# Fitting an antibody Fv to a thioredoxin surface

This site on thioredoxin from Mycoplasmopsis felifaucium poses a mixed chemical problem. Aromatic rings and isoleucines lie among acidic and basic side chains, so a binder must cover nonpolar surface while offering partners to the polar groups it shields from water. Every structure and binding outcome here comes from computation, not experiment.

Target sequence: MKLLPWKDVERFIKHSENNKDVFFVFFTVENNQICKIMKRIMYSVENKYKDRQDILFYEVNAIESGLYMQPGTEYQLLEVPTFCVIQNKKIKYLGHNFYPEEILVDWIDEVCE

Starting Fv: VH: EVQLVESGGGLIQPGGSLRLSCAASGLTVSRNGMSWVRQAPGKGLEWVSVIFTGGDTRYADSVKGRFTISRDNSKNTLYLQMNSLRAEDTAVYYCARLLGEFSSWGQGTLVTVSS VL: DIQMTQSPSSLSASVGDRVTITCQASQDILNVLNWYQQKPGKAPKLLIYDATSLQTGVPSRFSGSGSGTDFTFTISSLQPEDIATYYCQQLRSLPYTFGQGTRLEIK

Computed backbone of the complex, before any changes:
Amino acid sequence: MKLLPWKDVERFIKHSENNKDVFFVFFTVENNQICKIMKRIMYSVENKYKDRQDILFYEVNAIESGLYMQPGTEYQLLEVPTFCVIQNKKIKYLGHNFYPEEILVDWIDEVCE
Amino acid sequence: EVQLVESGGGLIQPGGSLRLSCAASGLTVSRNGMSWVRQAPGKGLEWVSVIFTGGDTRYADSVKGRFTISRDNSKNTLYLQMNSLRAEDTAVYYCARLLGEFSSWGQGTLVTVSS
Amino acid sequence: DIQMTQSPSSLSASVGDRVTITCQASQDILNVLNWYQQKPGKAPKLLIYDATSLQTGVPSRFSGSGSGTDFTFTISSLQPEDIATYYCQQLRSLPYTFGQGTRLEIK
């Protein structure tokens, strides 16, 4: 999973030419045990979609993003890690802390046709 | 100093219903994946249900369609509604946060399903 | 479903012995594995998370090792207070399955 600055990921989402493209954004901080665990699970999730050009996975440092611990933002980054599925510039699914692979896969599959 | 306190267990006849409660302090139930885990007398542990931070719920096959996990965020409380109870549902029921260094368990509440 | 096979199902050992319990997953669980101690009449207590990480406040005689599908729990020098049943649990995928448990007794 590619770690990118939030400004780049946000730009990719805003300028996506295909409104069916799925963006999975994984917000993390360094030295967090749940983020470490979830990185391994997220690698497995990403690999299931390795042949899909329309499903894009990005890791973002939550602190770098300027969203971390800022109440009232749509990403709700009061907890890490945060998992966000975006399609057509709208958040479709949002979750925090720990999710098993099955749920994350279900989220992606629900927004795919 | 996380505390999870289960209540609502008791003796019930087959086909009956109970609602279990888990009052939480020191953690926020809406910000954590919260589970119910049960243990039949003299048996091992069995995961029953989970509610995730985004509201997704999942159930073990043995309870699917009969049990409903829910939460009340204003009361910081987790619930398990148990319907159509069977003898094999007899167990101590624990509420728990299962993952990471913050894993926490309540002391459990006993549900006995007997005629 | 991911099955967790725990071995042995019971074991008897002397104070000071090294105790080893194994847990085998039916598929790779990415080291998302907990080890619990449960004493009679009590809730399970987390000892090890993420296969190898010792929980805060747990004595250093307890350890976890392994990866992929094969995991080991070790007590380096058994103490009388370690009489309990021990469980592994995977949390990679639902259902969050437990091993069958290992009952540990002192000779």

Numbering runs sequentially along each chain and follows no antibody scheme. Binder residues are marked heavy or light, and all others belong to the target. Each candidate is built on and compared with the reference, the best design so far.

## CDR-H2, CDR-H3 and their neighbours

Candidate 1. Heavy Phe52 rests against Tyr99, Pro100 and Ile103, heavy Arg58 touches Ile103 and salt-bridges Asp106, and light Tyr96 contacts Phe98 and Pro100. What follows from tyrosine in place of both heavy residues and leucine in place of light Tyr96?

Result: Predicted affinity is far lower. The complex cannot be modelled with confidence, so contacts cannot show which edit is responsible.

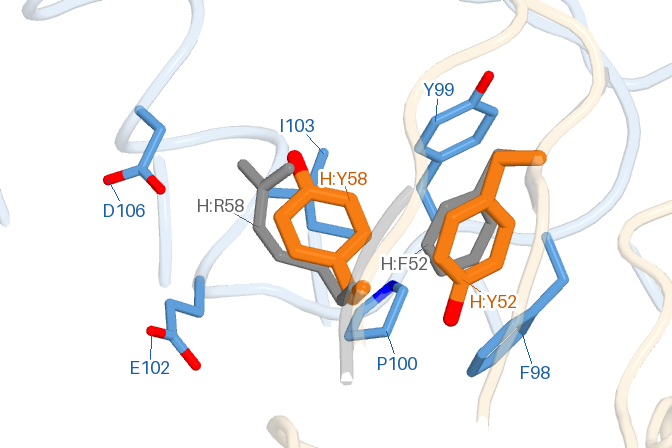
Tyrosine in place of heavy Phe52 and Arg58 near target Tyr99, Ile103 and Asp106, with old side chains gray, new ones orange and target residues blue. Throughout, dashed lines are the polar contacts of just the one model drawn; some don't hold up in repeat predictions, and the text doesn't count them.

Candidate 2. Heavy Glu101, in CDR-H3, lies against Gln33. How does glycine fare in its place?

Result: The edit is expected to enhance affinity, and this candidate becomes the reference. Glycine makes no lasting contact, but among other shifts, heavy Leu98 takes over Phe98 from heavy Leu99, which now meets Asn97. Added flexibility or the removal of an unpaired charge may let the loop settle better.

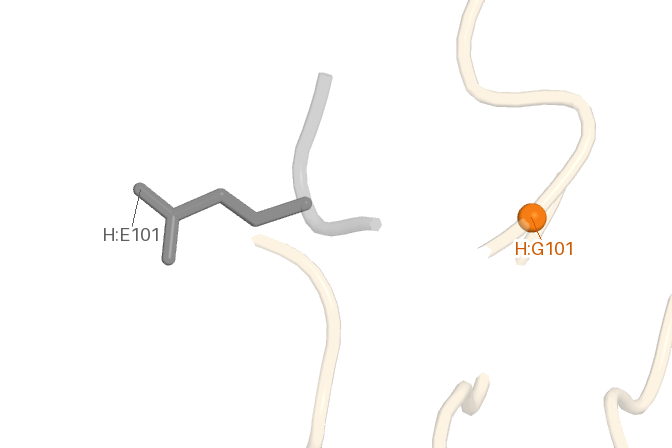
Glycine in place of heavy Glu101, with the old binder laid onto the new pose.

Candidate 3. The backbone of heavy Gly54 hydrogen-bonds to target Tyr99. What does alanine in its place do?

Result: Predicted affinity is essentially unchanged, and glycine stays. The backbone bond survives, suggesting that a methyl group fits but adds little.

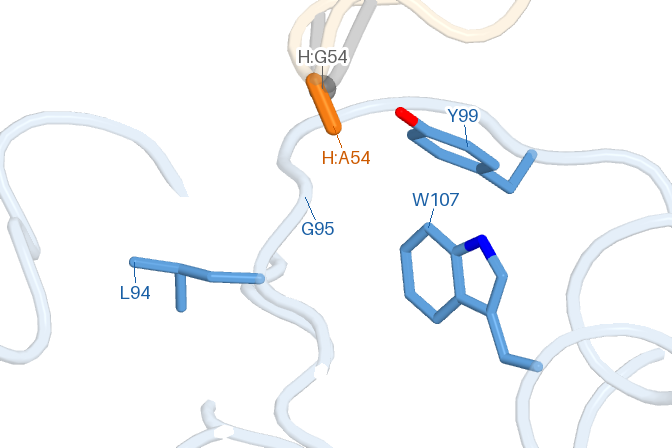
Alanine in place of heavy Gly54, near target Tyr99 and Trp107.

Candidate 4. Heavy Phe52 covers Tyr99, Pro100 and Ile103, while light Tyr96 now only grazes Phe98 and Pro100. Light Asp50 hydrogen-bonds to Gln33, touches Ile37 and salt-bridges Arg40. What about leucine in place of heavy Phe52, tyrosine in place of light Asp50 and alanine in place of light Tyr96?

Result: The calculation disfavors the combination. Leucine misses Pro100, tyrosine retains only Ile37, and alanine makes no stable contact. Losing the Arg40 salt bridge plausibly contributes, though no edit is isolated.

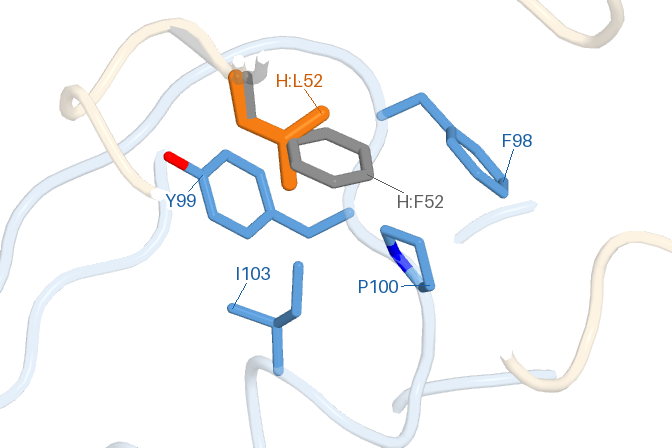
Leucine in place of heavy Phe52, beside target Tyr99, Pro100 and Ile103.

## The flanks of the site

Candidate 5. Heavy Thr53 hydrogen-bonds to target Tyr99 and the His96 backbone, and heavy Asp56 touches Ile103. Light Leu30 contacts Ile41 and bonds through its backbone to Arg40. What happens with proline, leucine and phenylalanine in their respective places?

Result: These edits are predicted to weaken binding greatly. Proline only brushes His96 and Tyr99, leucine keeps Ile103, and phenylalanine lies against Arg40 and Ser44. Heavy Gly54 also loses its bond to Tyr99, so missing hydrogen bonds are a likely cost.

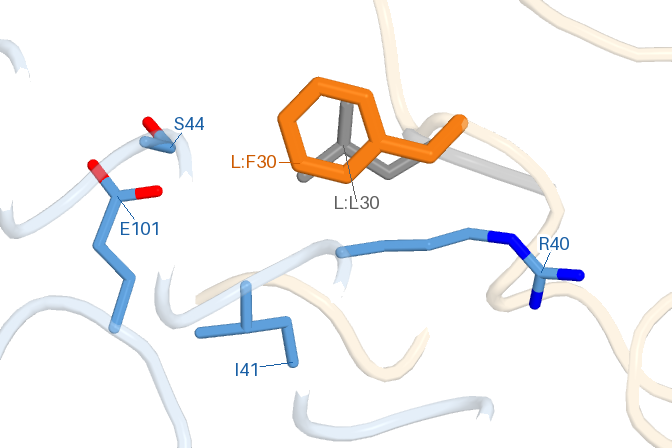
Phenylalanine in place of light Leu30, near target Arg40, Ile41 and Ser44.

Candidate 6. Heavy Arg31 salt-bridges Glu79 and hydrogen-bonds to Leu78 and Asn97, heavy Phe52 covers the Pro100 patch, and light Asp50 pairs with Arg40. How do glutamine, lysine and tyrosine fare in their respective places?

Result: The set is strongly disfavored by the calculation. No reliable pose emerges, so the explanation is tentative: the edits remove two salt-bridge partners and put a charge where nonpolar surfaces meet.

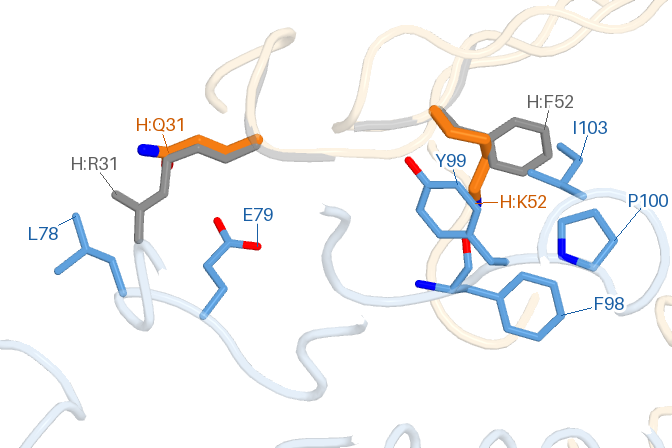
Lysine in place of heavy Phe52 and glutamine in place of heavy Arg31, with target Glu79, Tyr99 and Ile103.

Candidate 7. Light Tyr49, a framework residue, leans on Gln33 and Ile37. What is the effect of aspartate in its place?

Result: Predicted binding holds about level, and the reference stands. Aspartate hydrogen-bonds to Gln33, and light Asp50 gains a salt bridge with Lys36. These polar gains may offset the lost ring packing.

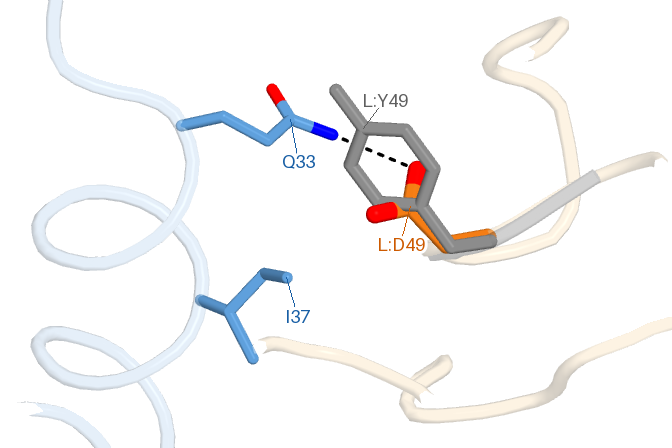
Aspartate in place of light Tyr49, beside target Gln33 and Ile37.

## The nonpolar centre

Candidate 8. Heavy Leu98 contacts Phe98, heavy Leu99 meets Ile34 and Asn97, and light Tyr96 skims Phe98 and Pro100. What comes of methionine, tyrosine and phenylalanine in their respective places?

Result: Predicted affinity is higher, and all three edits enter the reference. Methionine keeps Phe98, tyrosine keeps Ile34, and phenylalanine settles against Pro100, while light Leu94 gains packing with Glu102 and Ile103. A closer nonpolar fit is the likely reason, but the credit belongs to the set.

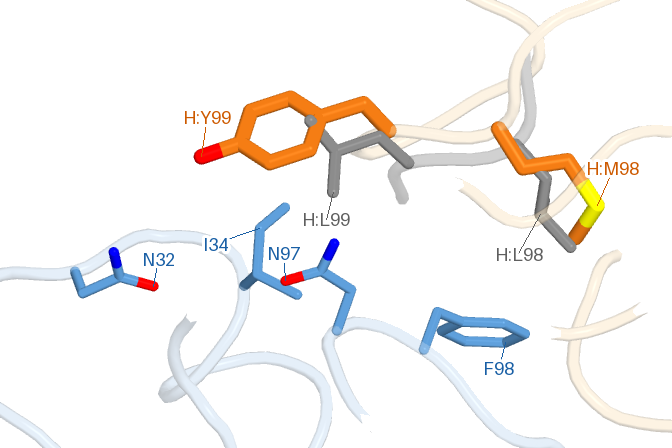
Methionine in place of heavy Leu98 and tyrosine in place of heavy Leu99, near target Ile34, Asn97 and Phe98.

Candidate 9. Heavy Gly100 makes only glancing contact with Ile34 and Ile37. How does histidine do in its place?

Result: This edit is expected to reduce affinity sharply. Histidine merely grazes Gln33, Ile34 and Ile37, so the contacts do not explain the drop. The loop may need glycine's small size or backbone freedom.

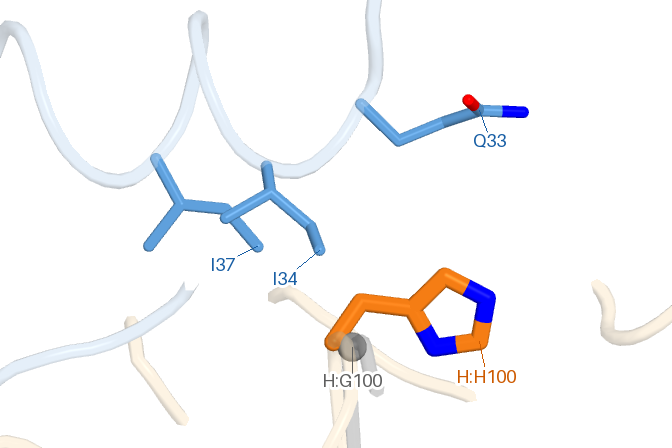
Histidine in place of heavy Gly100, near target Gln33, Ile34 and Ile37.

Candidate 10. Heavy Phe52 still spans target Tyr99, Pro100 and Ile103. What happens with serine in its place?

Result: The calculation finds little difference, and phenylalanine is retained. Serine touches only target Tyr99, and light Ser93 gains a hydrogen bond to Glu102. The ring appears dispensable here, which cautions against blaming its loss for the earlier combined outcomes.

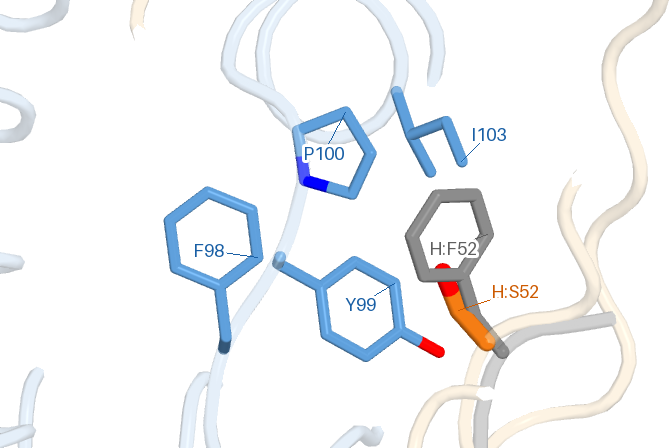
Serine in place of heavy Phe52, beside target Tyr99, Pro100 and Ile103.

## The loops facing Glu79, His96 and Arg40

Candidate 11. Heavy Arg31 lies against Leu78 and Glu79, heavy Tyr99 against Ile34, and light Val32 against Ile37 and Phe98. What about serine in place of the arginine and leucine in place of the other two?

Result: Predicted affinity hardly moves, so the reference stays. Serine preserves the Glu79 contact and a backbone bond to Asn97, heavy Leu99 keeps Ile34, and light Leu32 shifts to Ile41. These positions seem to accept some variety.

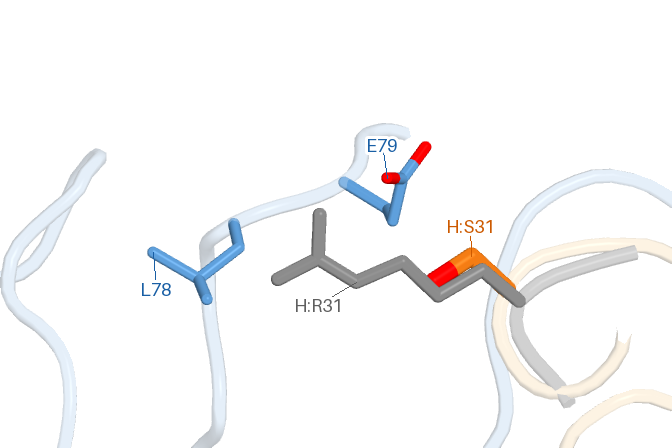
Serine in place of heavy Arg31, beside target Leu78 and Glu79.

Candidate 12. Heavy Thr53 rests on His96 and hydrogen-bonds to its backbone and to target Tyr99. What does isoleucine in its place do?

Result: Binding is predicted to weaken greatly. Isoleucine contacts His96 and Asn97 but makes neither hydrogen bond, and heavy Arg31 loses its bond to Asn97. Both side chains are beta-branched, which points to the missing hydroxyl or the extra bulk.

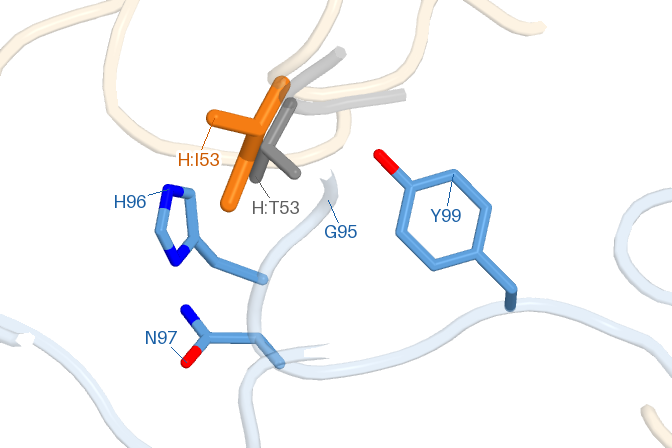
Isoleucine in place of heavy Thr53, near target His96, Asn97 and Tyr99.

Candidate 13. Heavy Thr53 makes those same two bonds, heavy Tyr99 touches Ile34, and light Leu30 engages Arg40 and Ile41. How do serine, leucine and phenylalanine fare in their respective places?

Result: Predicted affinity is much lower. Serine keeps threonine's contacts, but leucine has no steady partner, and phenylalanine trades Arg40 and Ile41 for Ser44. Since candidate 11 tolerates heavy Leu99, suspicion falls on light Phe30, without proof.

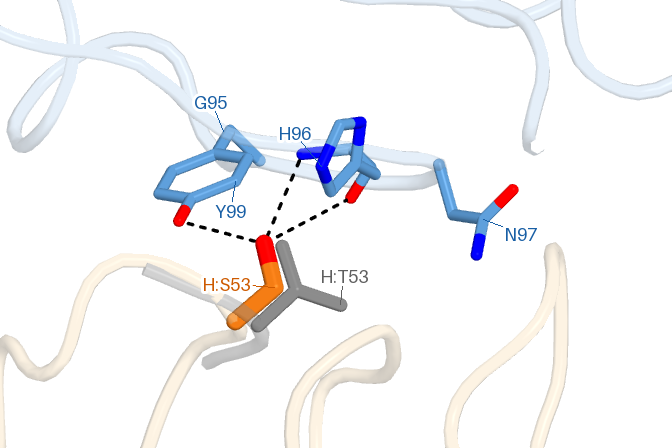
Serine in place of heavy Thr53, near target His96 and Tyr99.

Candidate 14. Heavy Arg31 meets Leu78, Glu79 and Asn97, light Leu30 meets Arg40 and Ile41, and light Asn31 brushes Arg40. What follows from histidine, tryptophan and glutamate in their respective places?

Result: The calculation heavily disfavors this candidate. Histidine keeps Glu79 and Asn97, tryptophan spreads over Arg40, Ile41 and Ser44, and glutamate scarcely reaches Arg40. The salt bridges from light Asp50 to Arg40 and light Arg92 to Glu101 disappear, perhaps displaced by the bulky ring.

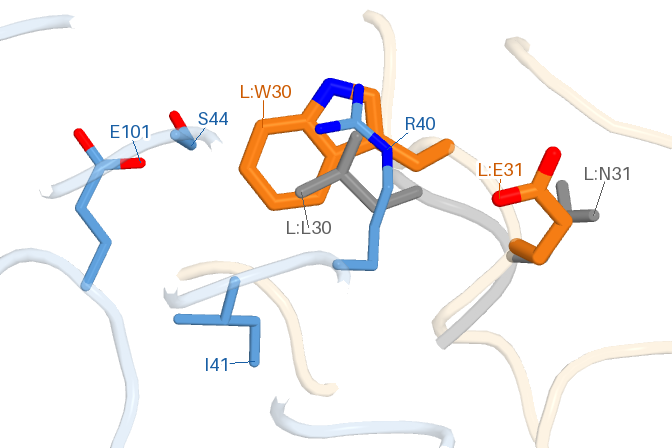
Tryptophan in place of light Leu30 and glutamate in place of light Asn31, near target Arg40, Ile41, Ser44 and Glu101.

Candidate 15. Light Asp50 touches Ile37 and salt-bridges Arg40. What is the effect of asparagine in its place?

Result: A large reduction in affinity is expected. Asparagine keeps Ile37, but Arg40 loses both the salt bridge and its bond to the light Leu30 backbone. With side-chain size nearly unchanged, the missing charge is the probable cause.

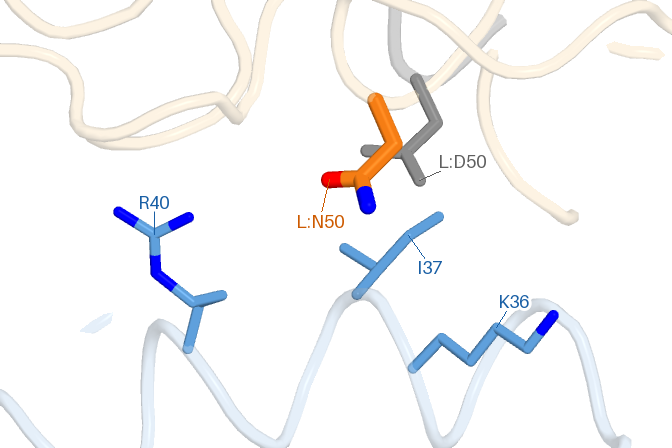
Asparagine in place of light Asp50, near target Lys36, Ile37 and Arg40.

## The whole interface

Candidate 8 is the best design overall, with a confidently modelled interface and far higher predicted affinity than the start. It carries heavy Gly101, heavy Met98, heavy Tyr99 and light Phe96.

Final Fv: VH: EVQLVESGGGLIQPGGSLRLSCAASGLTVSRNGMSWVRQAPGKGLEWVSVIFTGGDTRYADSVKGRFTISRDNSKNTLYLQMNSLRAEDTAVYYCARMYGGFSSWGQGTLVTVSS VL: DIQMTQSPSSLSASVGDRVTITCQASQDILNVLNWYQQKPGKAPKLLIYDATSLQTGVPSRFSGSGSGTDFTFTISSLQPEDIATYYCQQLRSLPFTFGQGTRLEIK

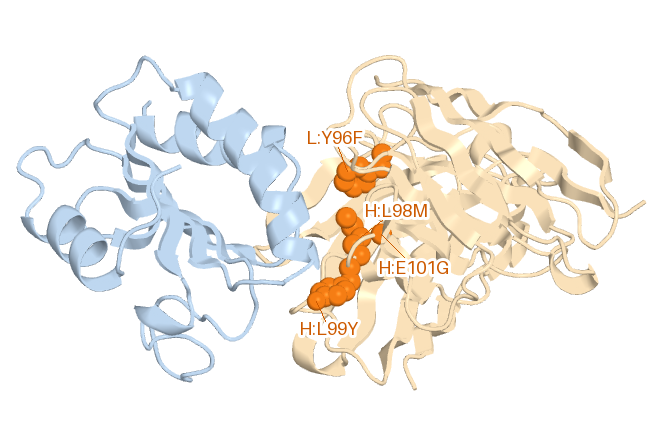
The final complex, with the target pale blue, the binder pale orange and side chains that differ from the start as orange spheres.

The predictions favor a nonpolar centre held between polar anchors. The clearest anchors are a carboxylate at light position 50, facing Arg40, and a small hydroxyl-bearing residue at heavy 53, facing target His96 and Tyr99. Between them, heavy Met98, heavy Tyr99 and light Phe96 are favored as a group, covering Phe98, Ile34 and Pro100. Glycine is preferred over histidine at heavy 100 and over glutamate at heavy 101. Heavy Arg58 and light Arg92 pair with Asp106 and Glu101, though neither is tested alone.

The calculation leaves room for serine at heavy 52, alanine at heavy 54 and aspartate at light 49. It argues against neutralizing light Asp50, making heavy Thr53 nonpolar or adding bulk at heavy Gly100. Aromatic rings at light 30 also look best avoided, although that evidence comes only from combined edits.